The target is the Rho-binding antiterminator from Chitinophaga.

Target sequence: MNNSKITYTPIDCNYYDRLEAWATGQILCHIIFKSTPLQGDLSTYDGYIKNLFTINGEEFMELDNGRHLRLDQLVSVNGIALVQNQCKI

Starting minibinder: SAALRREFAAFAAEELAGLSVAEMDRVARQLVEARLIFFEQGVEAGMAALPEPLRQRLREAIAESPLSPQAVFLLFYRAMQRQLRYNWRRRRQ

The predicted pose of the binder on its target:
Amino acid sequence: MNNSKITYTPIDCNYYDRLEAWATGQILCHIIFKSTPLQGDLSTYDGYIKNLFTINGEEFMELDNGRHLRLDQLVSVNGIALVQNQCKI
Amino acid sequence: SAALRREFAAFAAEELAGLSVAEMDRVARQLVEARLIFFEQGVEAGMAALPEPLRQRLREAIAESPLSPQAVFLLFYRAMQRQLRYNWRRRRQ
């Protein structure tokens, strides 16, 4: 898990559902992400989303290489840009 | 499996209702650990790593479902994680 002190704002609910579909369907993903939440250098990864989970109010993905990303580190997955829409109730 | 998904969603909603932040976080951690154990050691080991009453509910579902124990485990895990996400998002309003 990331050791970032940046407050997590949930990603768009529909985007989360798309990630979940890709993980469940074992779809190869091209993932572009920042080295830290909301900041840092861009990195890329090609592989599978092994798990999606929530701990302490923060949402994470586990990649098939064992790496964890907080979902607000994402820039895009399979060419679809991250959306941090409001799903707050 | 639509009926089972609905039953698990109802269980997750009821079980996680009224839990404190610390309690939800503890369940979330136990779920992640149980899933890791499930993939490394099999469904029986993963189920044993779950706290009650999650373990018992899953055991009953496995016994009563025509689906494989592995499929039932993953459906249960997904329902619990989805409910945790929903509950956390509601708290952040």
């Amino acid at each position: 898990m990331n050791n970032s002190k940046i407050t997590y704002t949930p990603i768009d609910c529909n985007y989360y559902d798309r990630l979940e579909a890709w993980a469940t369907g074992q779809i190869l993903c091209h993932i572009i992400f920042k080295s830290t939440p909301l900041q840092g250098d861009l990195s890329t990864y090609d592989g599978y989303i092994k798990n999606l989970f929530t701990i302490n109010g923060e949402e994470f993905m586990e990649l098939d290489n064992g790496r964890h990303l907080r979902l607000d580190q994402l820039v895009s997955v399979n060419g679809i840009a991250l959306v941090q829409n409001q799903c707050k109730i | 499996s639509a009926a089972l998904r609905r039953e698990f969603a109802a269980f997750a909603a009821e079980e996680l209702a009224g839990l404190s932040v610390a309690e939800m976080d503890r369940v979330a951690r136990q779920l992640v650990e149980a899933r890791l154990i499930f993939f490394e050691q099999g469904v029986e080991a993963g189920m044993a790593a779950l706290p009650e009453p999650l373990r018992q509910r899953l055991r009953e579902a496995i016994a009563e479902s025509p689906l494989s124990p592995q499929a039932v485990f993953l459906l249960f895990y997904r329902a619990m994680q989805r409910q945790l996400r929903y509950n956390w998002r509601r708290r952040r309003q």

All structures and outcomes here are computed rather than measured, with each effect judged by comparing predicted interfaces.

The first variant pairs R85M, in the binder's fifth helix, with Q93I at its C-terminus, and is expected to reduce affinity. Both swaps trade a polar side chain for a greasy one, but neither the start nor the variant docks convincingly, so there are no reliable contacts to compare.

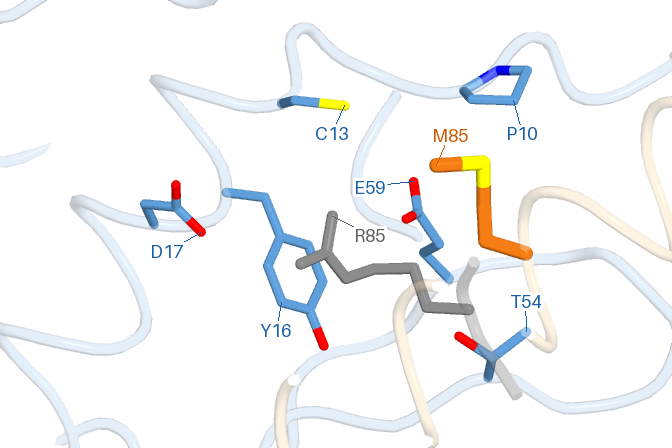
R85M, with the old side chain gray, the new one orange, and target residues including Y16, D17 and E59 blue. These views use one predicted model apiece and draw its polar contacts as dashes; a bond that most other predictions lack is treated as absent in the text.

Q93M alone is predicted to be harmless, though no help either. A methionine in the terminal loop leaves the binder's placement uncertain, and the start remains the running best.

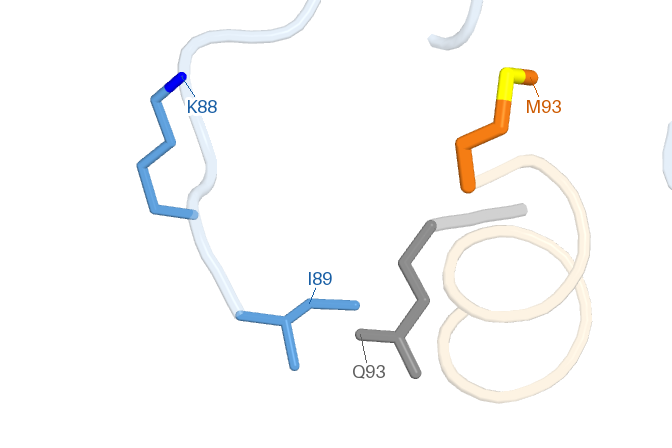
Q93M with target residues K88 and I89.

Combining R35D in the second helix with W88H in the fifth is predicted to be harmful. One reverses a charge and the other shrinks an aromatic ring. With the docking unsettled, we cannot say which matters.

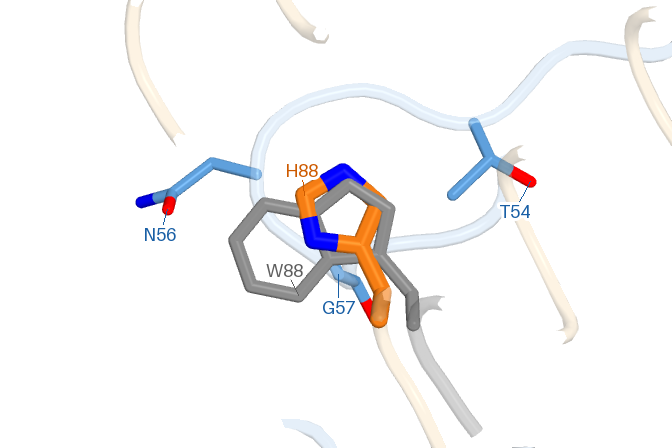
W88H with target residues T54, N56 and G57.

R85Q with R89K is expected to lower affinity. The fifth helix gives up guanidinium groups, which are versatile hydrogen-bond donors, although lysine keeps the charge at 89. No dependable complex emerges to connect that chemistry to the result.

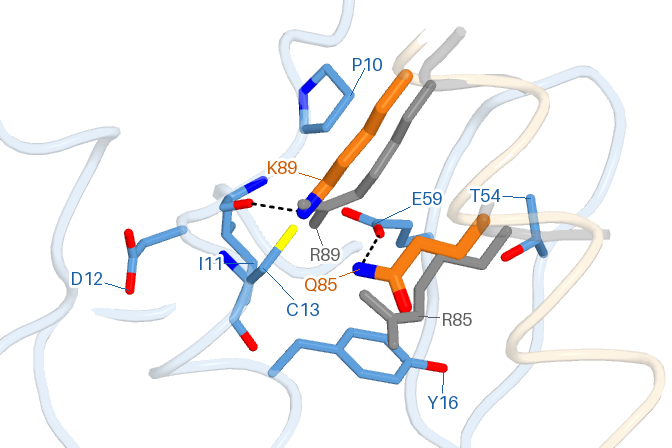
R85Q and R89K with target residues including I11, Y16 and E59.

For D25Q with R90L, the prediction is a harmful effect. The second helix loses an acid and the fifth a base, and the binding mode stays too uncertain to interpret.

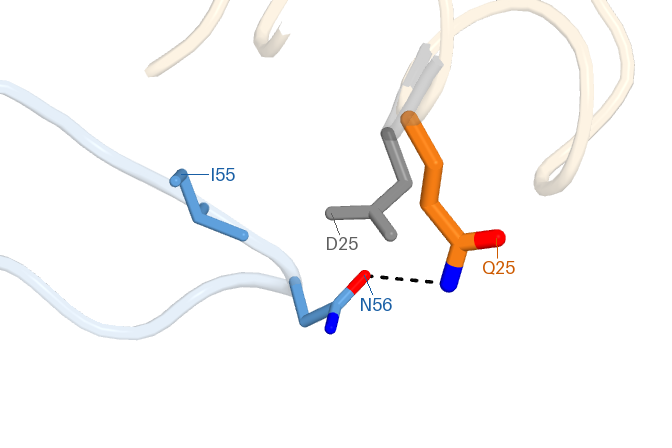
D25Q with target residues I55 and N56.

Q81M, in the fifth helix, is expected to reduce affinity. Methionine has roughly glutamine's reach but lacks its amide, so polarity may be useful here, though no trustworthy contacts back that inference.

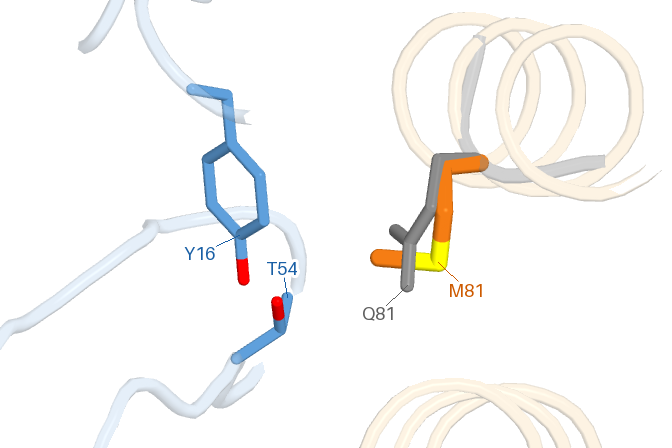
Q81M with target residues Y16 and T54, the old binder superimposed on the new pose.

A28V together with R90V is predicted to do harm. The second and fifth helices each receive a β-branched residue, which helices tend to disfavor. That is a possible cost, but the model again cannot place the binder with confidence.

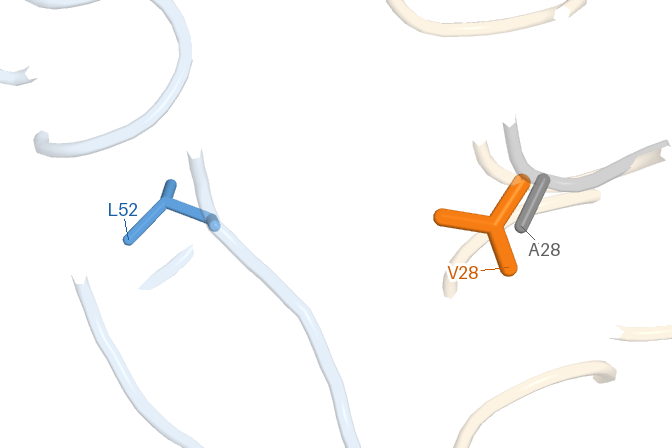
A28V with target residue L52, the old binder superimposed on the new pose.

With Y77F and R85V, affinity is expected to fall. The fifth helix sheds a hydroxyl and a positive charge, and the unresolved docking offers no explanation. The running best is still the start.

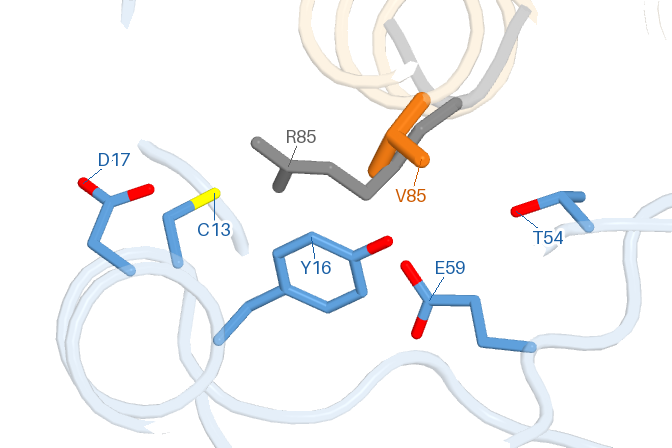
R85V with target residues including Y16, D17 and E59.

Y86D, in the same helix, is expected to enhance affinity greatly, and the variant becomes the running best. The binder now has a well-defined placement, yet its D86 only grazes target I89, so direct contact hardly explains the gain. Perhaps the tyrosine's bulk was in the way, or an acid steadies this arginine-rich helix.

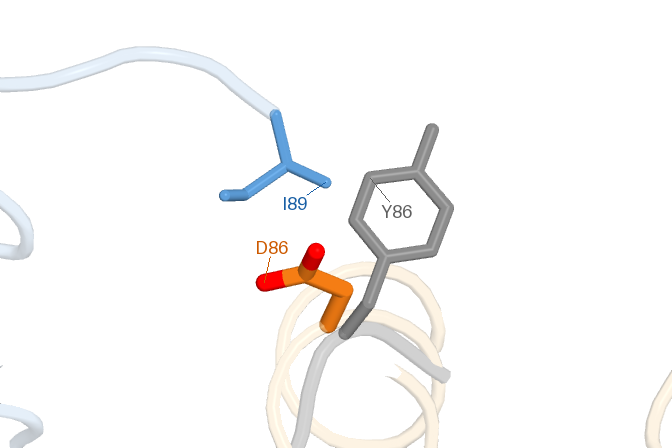
Y86D with target residue I89.

On that background, R89F is predicted to be very harmful. The binder's R89 forms a salt bridge with target E59, hydrogen-bonds to the backbone of target I11, and lies against target P10 and I89. Phenylalanine could supply packing but none of the polar bonds, which is probably why the docking becomes uncertain again.

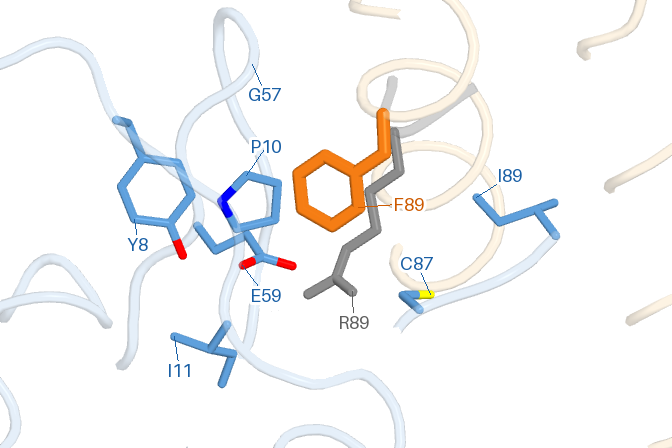
R89F with target residues including P10, I11, E59 and I89.

V32N, in the second helix, is predicted to be very helpful and is carried forward. Valine rests on target F53, whereas asparagine merely brushes F53 and I55. The benefit may lie elsewhere: binder R78 gains a hydrogen bond to the backbone of target L52, and binder R89 to target N85. These apparently outweigh the lost packing of binder R89 on target P10 and binder R90 on target I89.

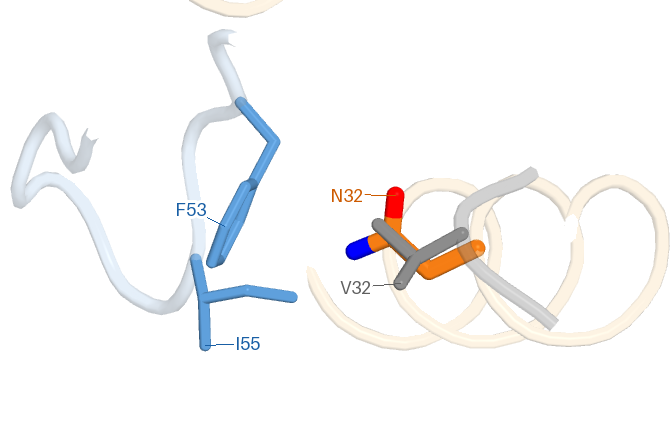
V32N with target residues F53 and I55.

R85M plus R89S is expected to reduce affinity sharply. In the running best, R85 pairs with target D17 and leans on Y16 and E59, while R89 bonds to the target's E59, N85 and I11 backbone. Neither replacement can form a salt bridge, a plausible reason the binder loses its defined placement, though the blame cannot be divided.

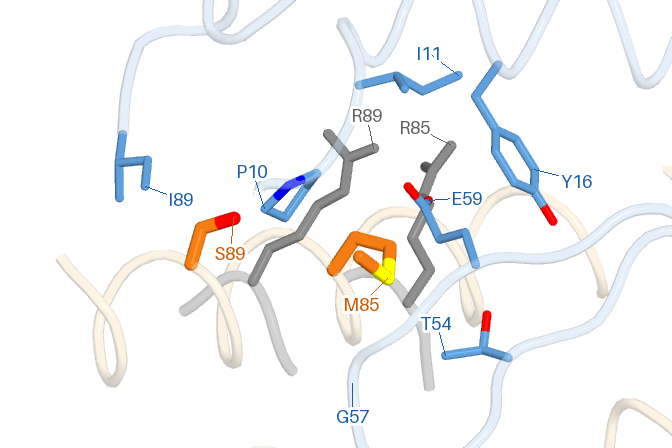
R85M and R89S with target residues including I11, Y16 and E59.

The pair N32E and P66E is predicted to be strongly harmful. Binder E32 hydrogen-bonds to target N51 but brings its negative charge close to target E62, and binder R78 lets go of the target's L52 backbone. Binder position 66, in a loop, makes no lasting contact before or after.

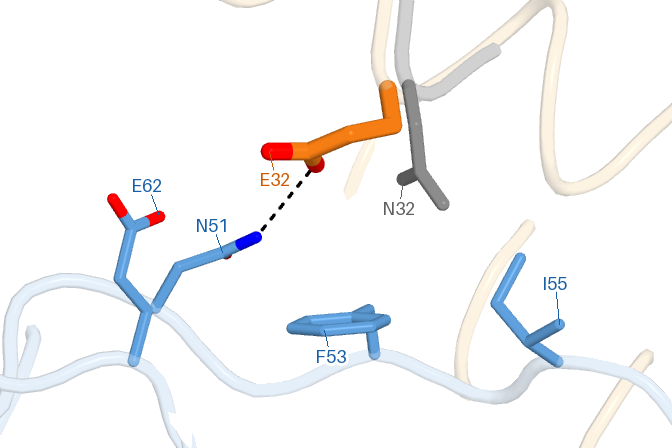
N32E with target residues N51, F53, I55 and E62.

N32E by itself is also expected to cut affinity steeply, so the loss does not require P66E. The glutamate again approaches target E62. Binder R35 loses its bond to the target's K50 backbone, and binder R78 its hold on target E20 and L52. Local repulsion seems to unsettle the wider interface.

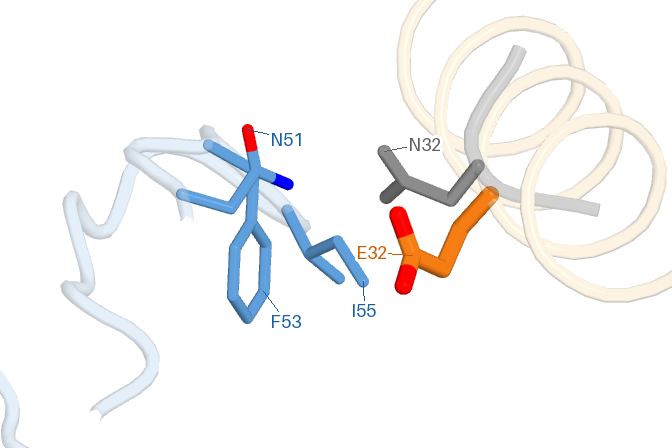
N32E with target residues N51, F53 and I55.

From A28L, in the second helix, a large drop in affinity is expected. Alanine just skims target T54 and I55, and leucine sits firmly against I55. However, binder R29 loses its own packing there, binder D25 its bond to the target's N56 backbone, and binder R78 its salt bridge with target E20. The extra bulk probably wedges the surfaces apart.

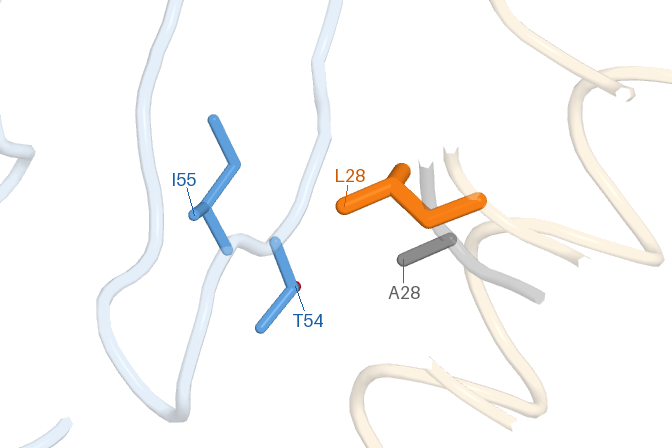
A28L with target residues T54 and I55.

F39D with Y77I is predicted to be helpful, and both swaps join the running best. Binder D39 lightly touches target K50, a complementary charge, where phenylalanine made no steady contact. Binder Y77 packed against and hydrogen-bonded to target N51. Isoleucine leaves that residue free, and binder N32 and Q81 now bond to it instead.

Binder R78 also settles against target T24, while binder R35 parts from target N51 and E62, and binder Q81 from target F53. The exchange of partners around N51 may underlie the gain, but neither swap is tested alone.

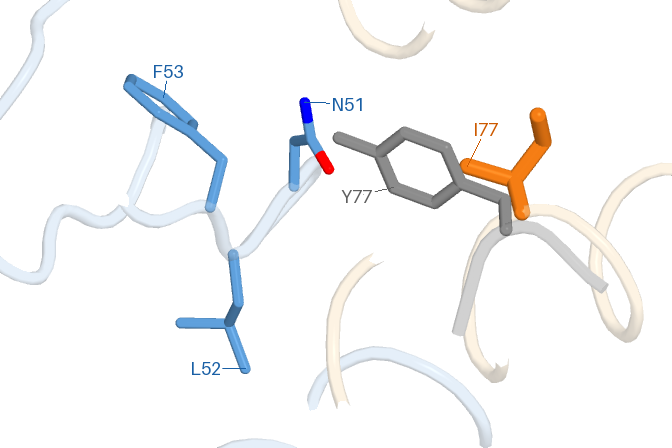
Y77I with target residues N51, L52 and F53.

R82H, in the fifth helix, is expected to reduce affinity substantially. Arginine forms salt bridges with D17 and E20 on the target's helix. Histidine, shorter and mostly neutral, manages only a hydrogen bond to E20. Binder R78 gains a hydrogen bond to target T24 but loses its bonds to E20 and L52. This acidic patch appears to need both reach and charge.

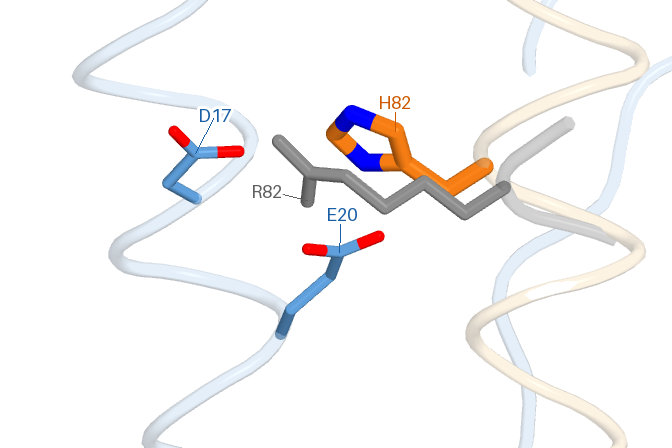
R82H with target residues D17 and E20.

Q81F and R89W together are predicted to be severely harmful. Binder Q81 was bonded to target N51, and binder R89 to target E59 and the I11 backbone. With the aromatics, no convincing complex remains. This echoes R89F, although losing the amide at 81 may contribute.

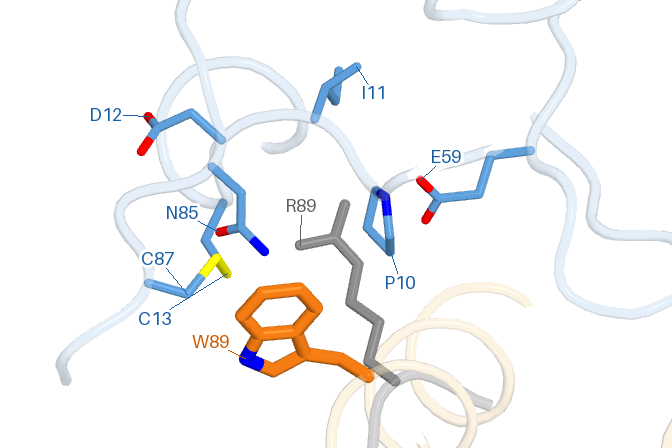
R89W with target residues including P10, I11 and E59.

R92Y, at the end of the fifth helix, is expected to lower affinity markedly. Arginine lies along target P10 and hydrogen-bonds to the backbone at Y8 and G57, whereas tyrosine finds no stable partner. Farther off, binder N32 and Q81 lose their bonds to target N51, and binder R78 its packing on target T24. That suggests R92 helps hold the whole binder in register.

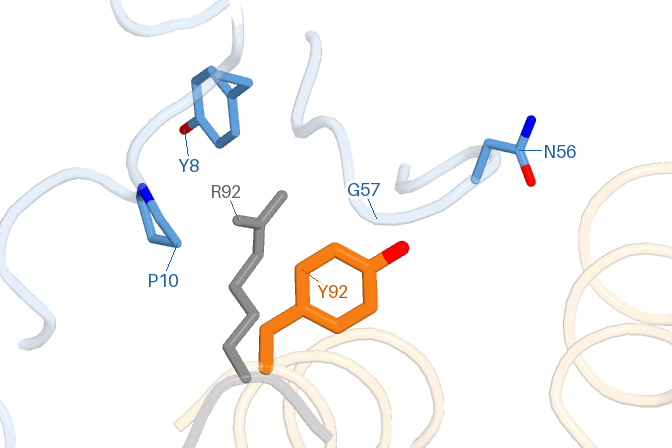
R92Y with target residues Y8, P10, N56 and G57.

The best design overall carries V32N, F39D, Y77I and Y86D. Its interface is modelled with confidence, and it is predicted to bind far better than the start.

Final sequence: SAALRREFAAFAAEELAGLSVAEMDRVARQLNEARLIFDEQGVEAGMAALPEPLRQRLREAIAESPLSPQAVFLLFIRAMQRQLRDNWRRRRQ

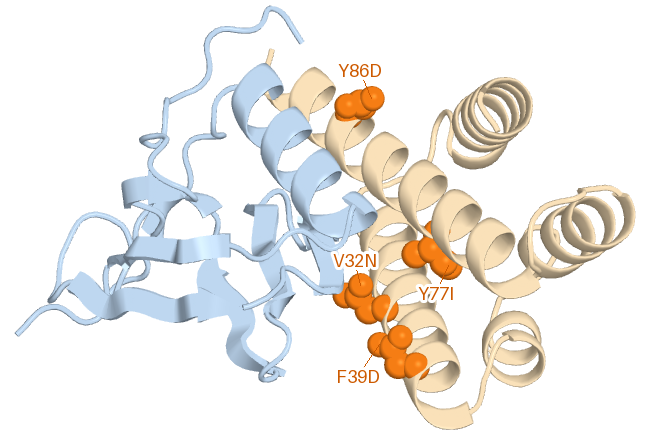
The final complex, with the target pale blue, the binder pale orange, and side chains that differ from the start as orange spheres.

Against this target, the predictions favor a helix that presents arginines to acidic side chains and exposed backbone. Binder R78 and R82 serve the patch formed by target D17 and E20, binder R89 ties target E59 to the I11 backbone, and binder R92 reaches the target backbone at Y8 and G57. Single swaps support arginine at 82, 89 and 92, while the case for 78 rests on its contacts. Binder R85, W88 and R90 add packing against target Y16, T54 and I89, respectively.

Along the target strand from K50 to I55, the models prefer neutral amides at binder positions 32 and 81, facing target N51. They also prefer a small residue at binder position 28, which seems to let its neighbors D25 and R29 reach the target. Aspartate is favored over tyrosine at binder position 86, and the binder's D39 and I77 are favored as a pair.

The predictions argue against an acid at binder position 32, close to target E62, against extra bulk at 28, and against trading the anchoring arginines for aromatic or short side chains. A new local contact counts for little in these models when it comes at the expense of the surrounding polar network.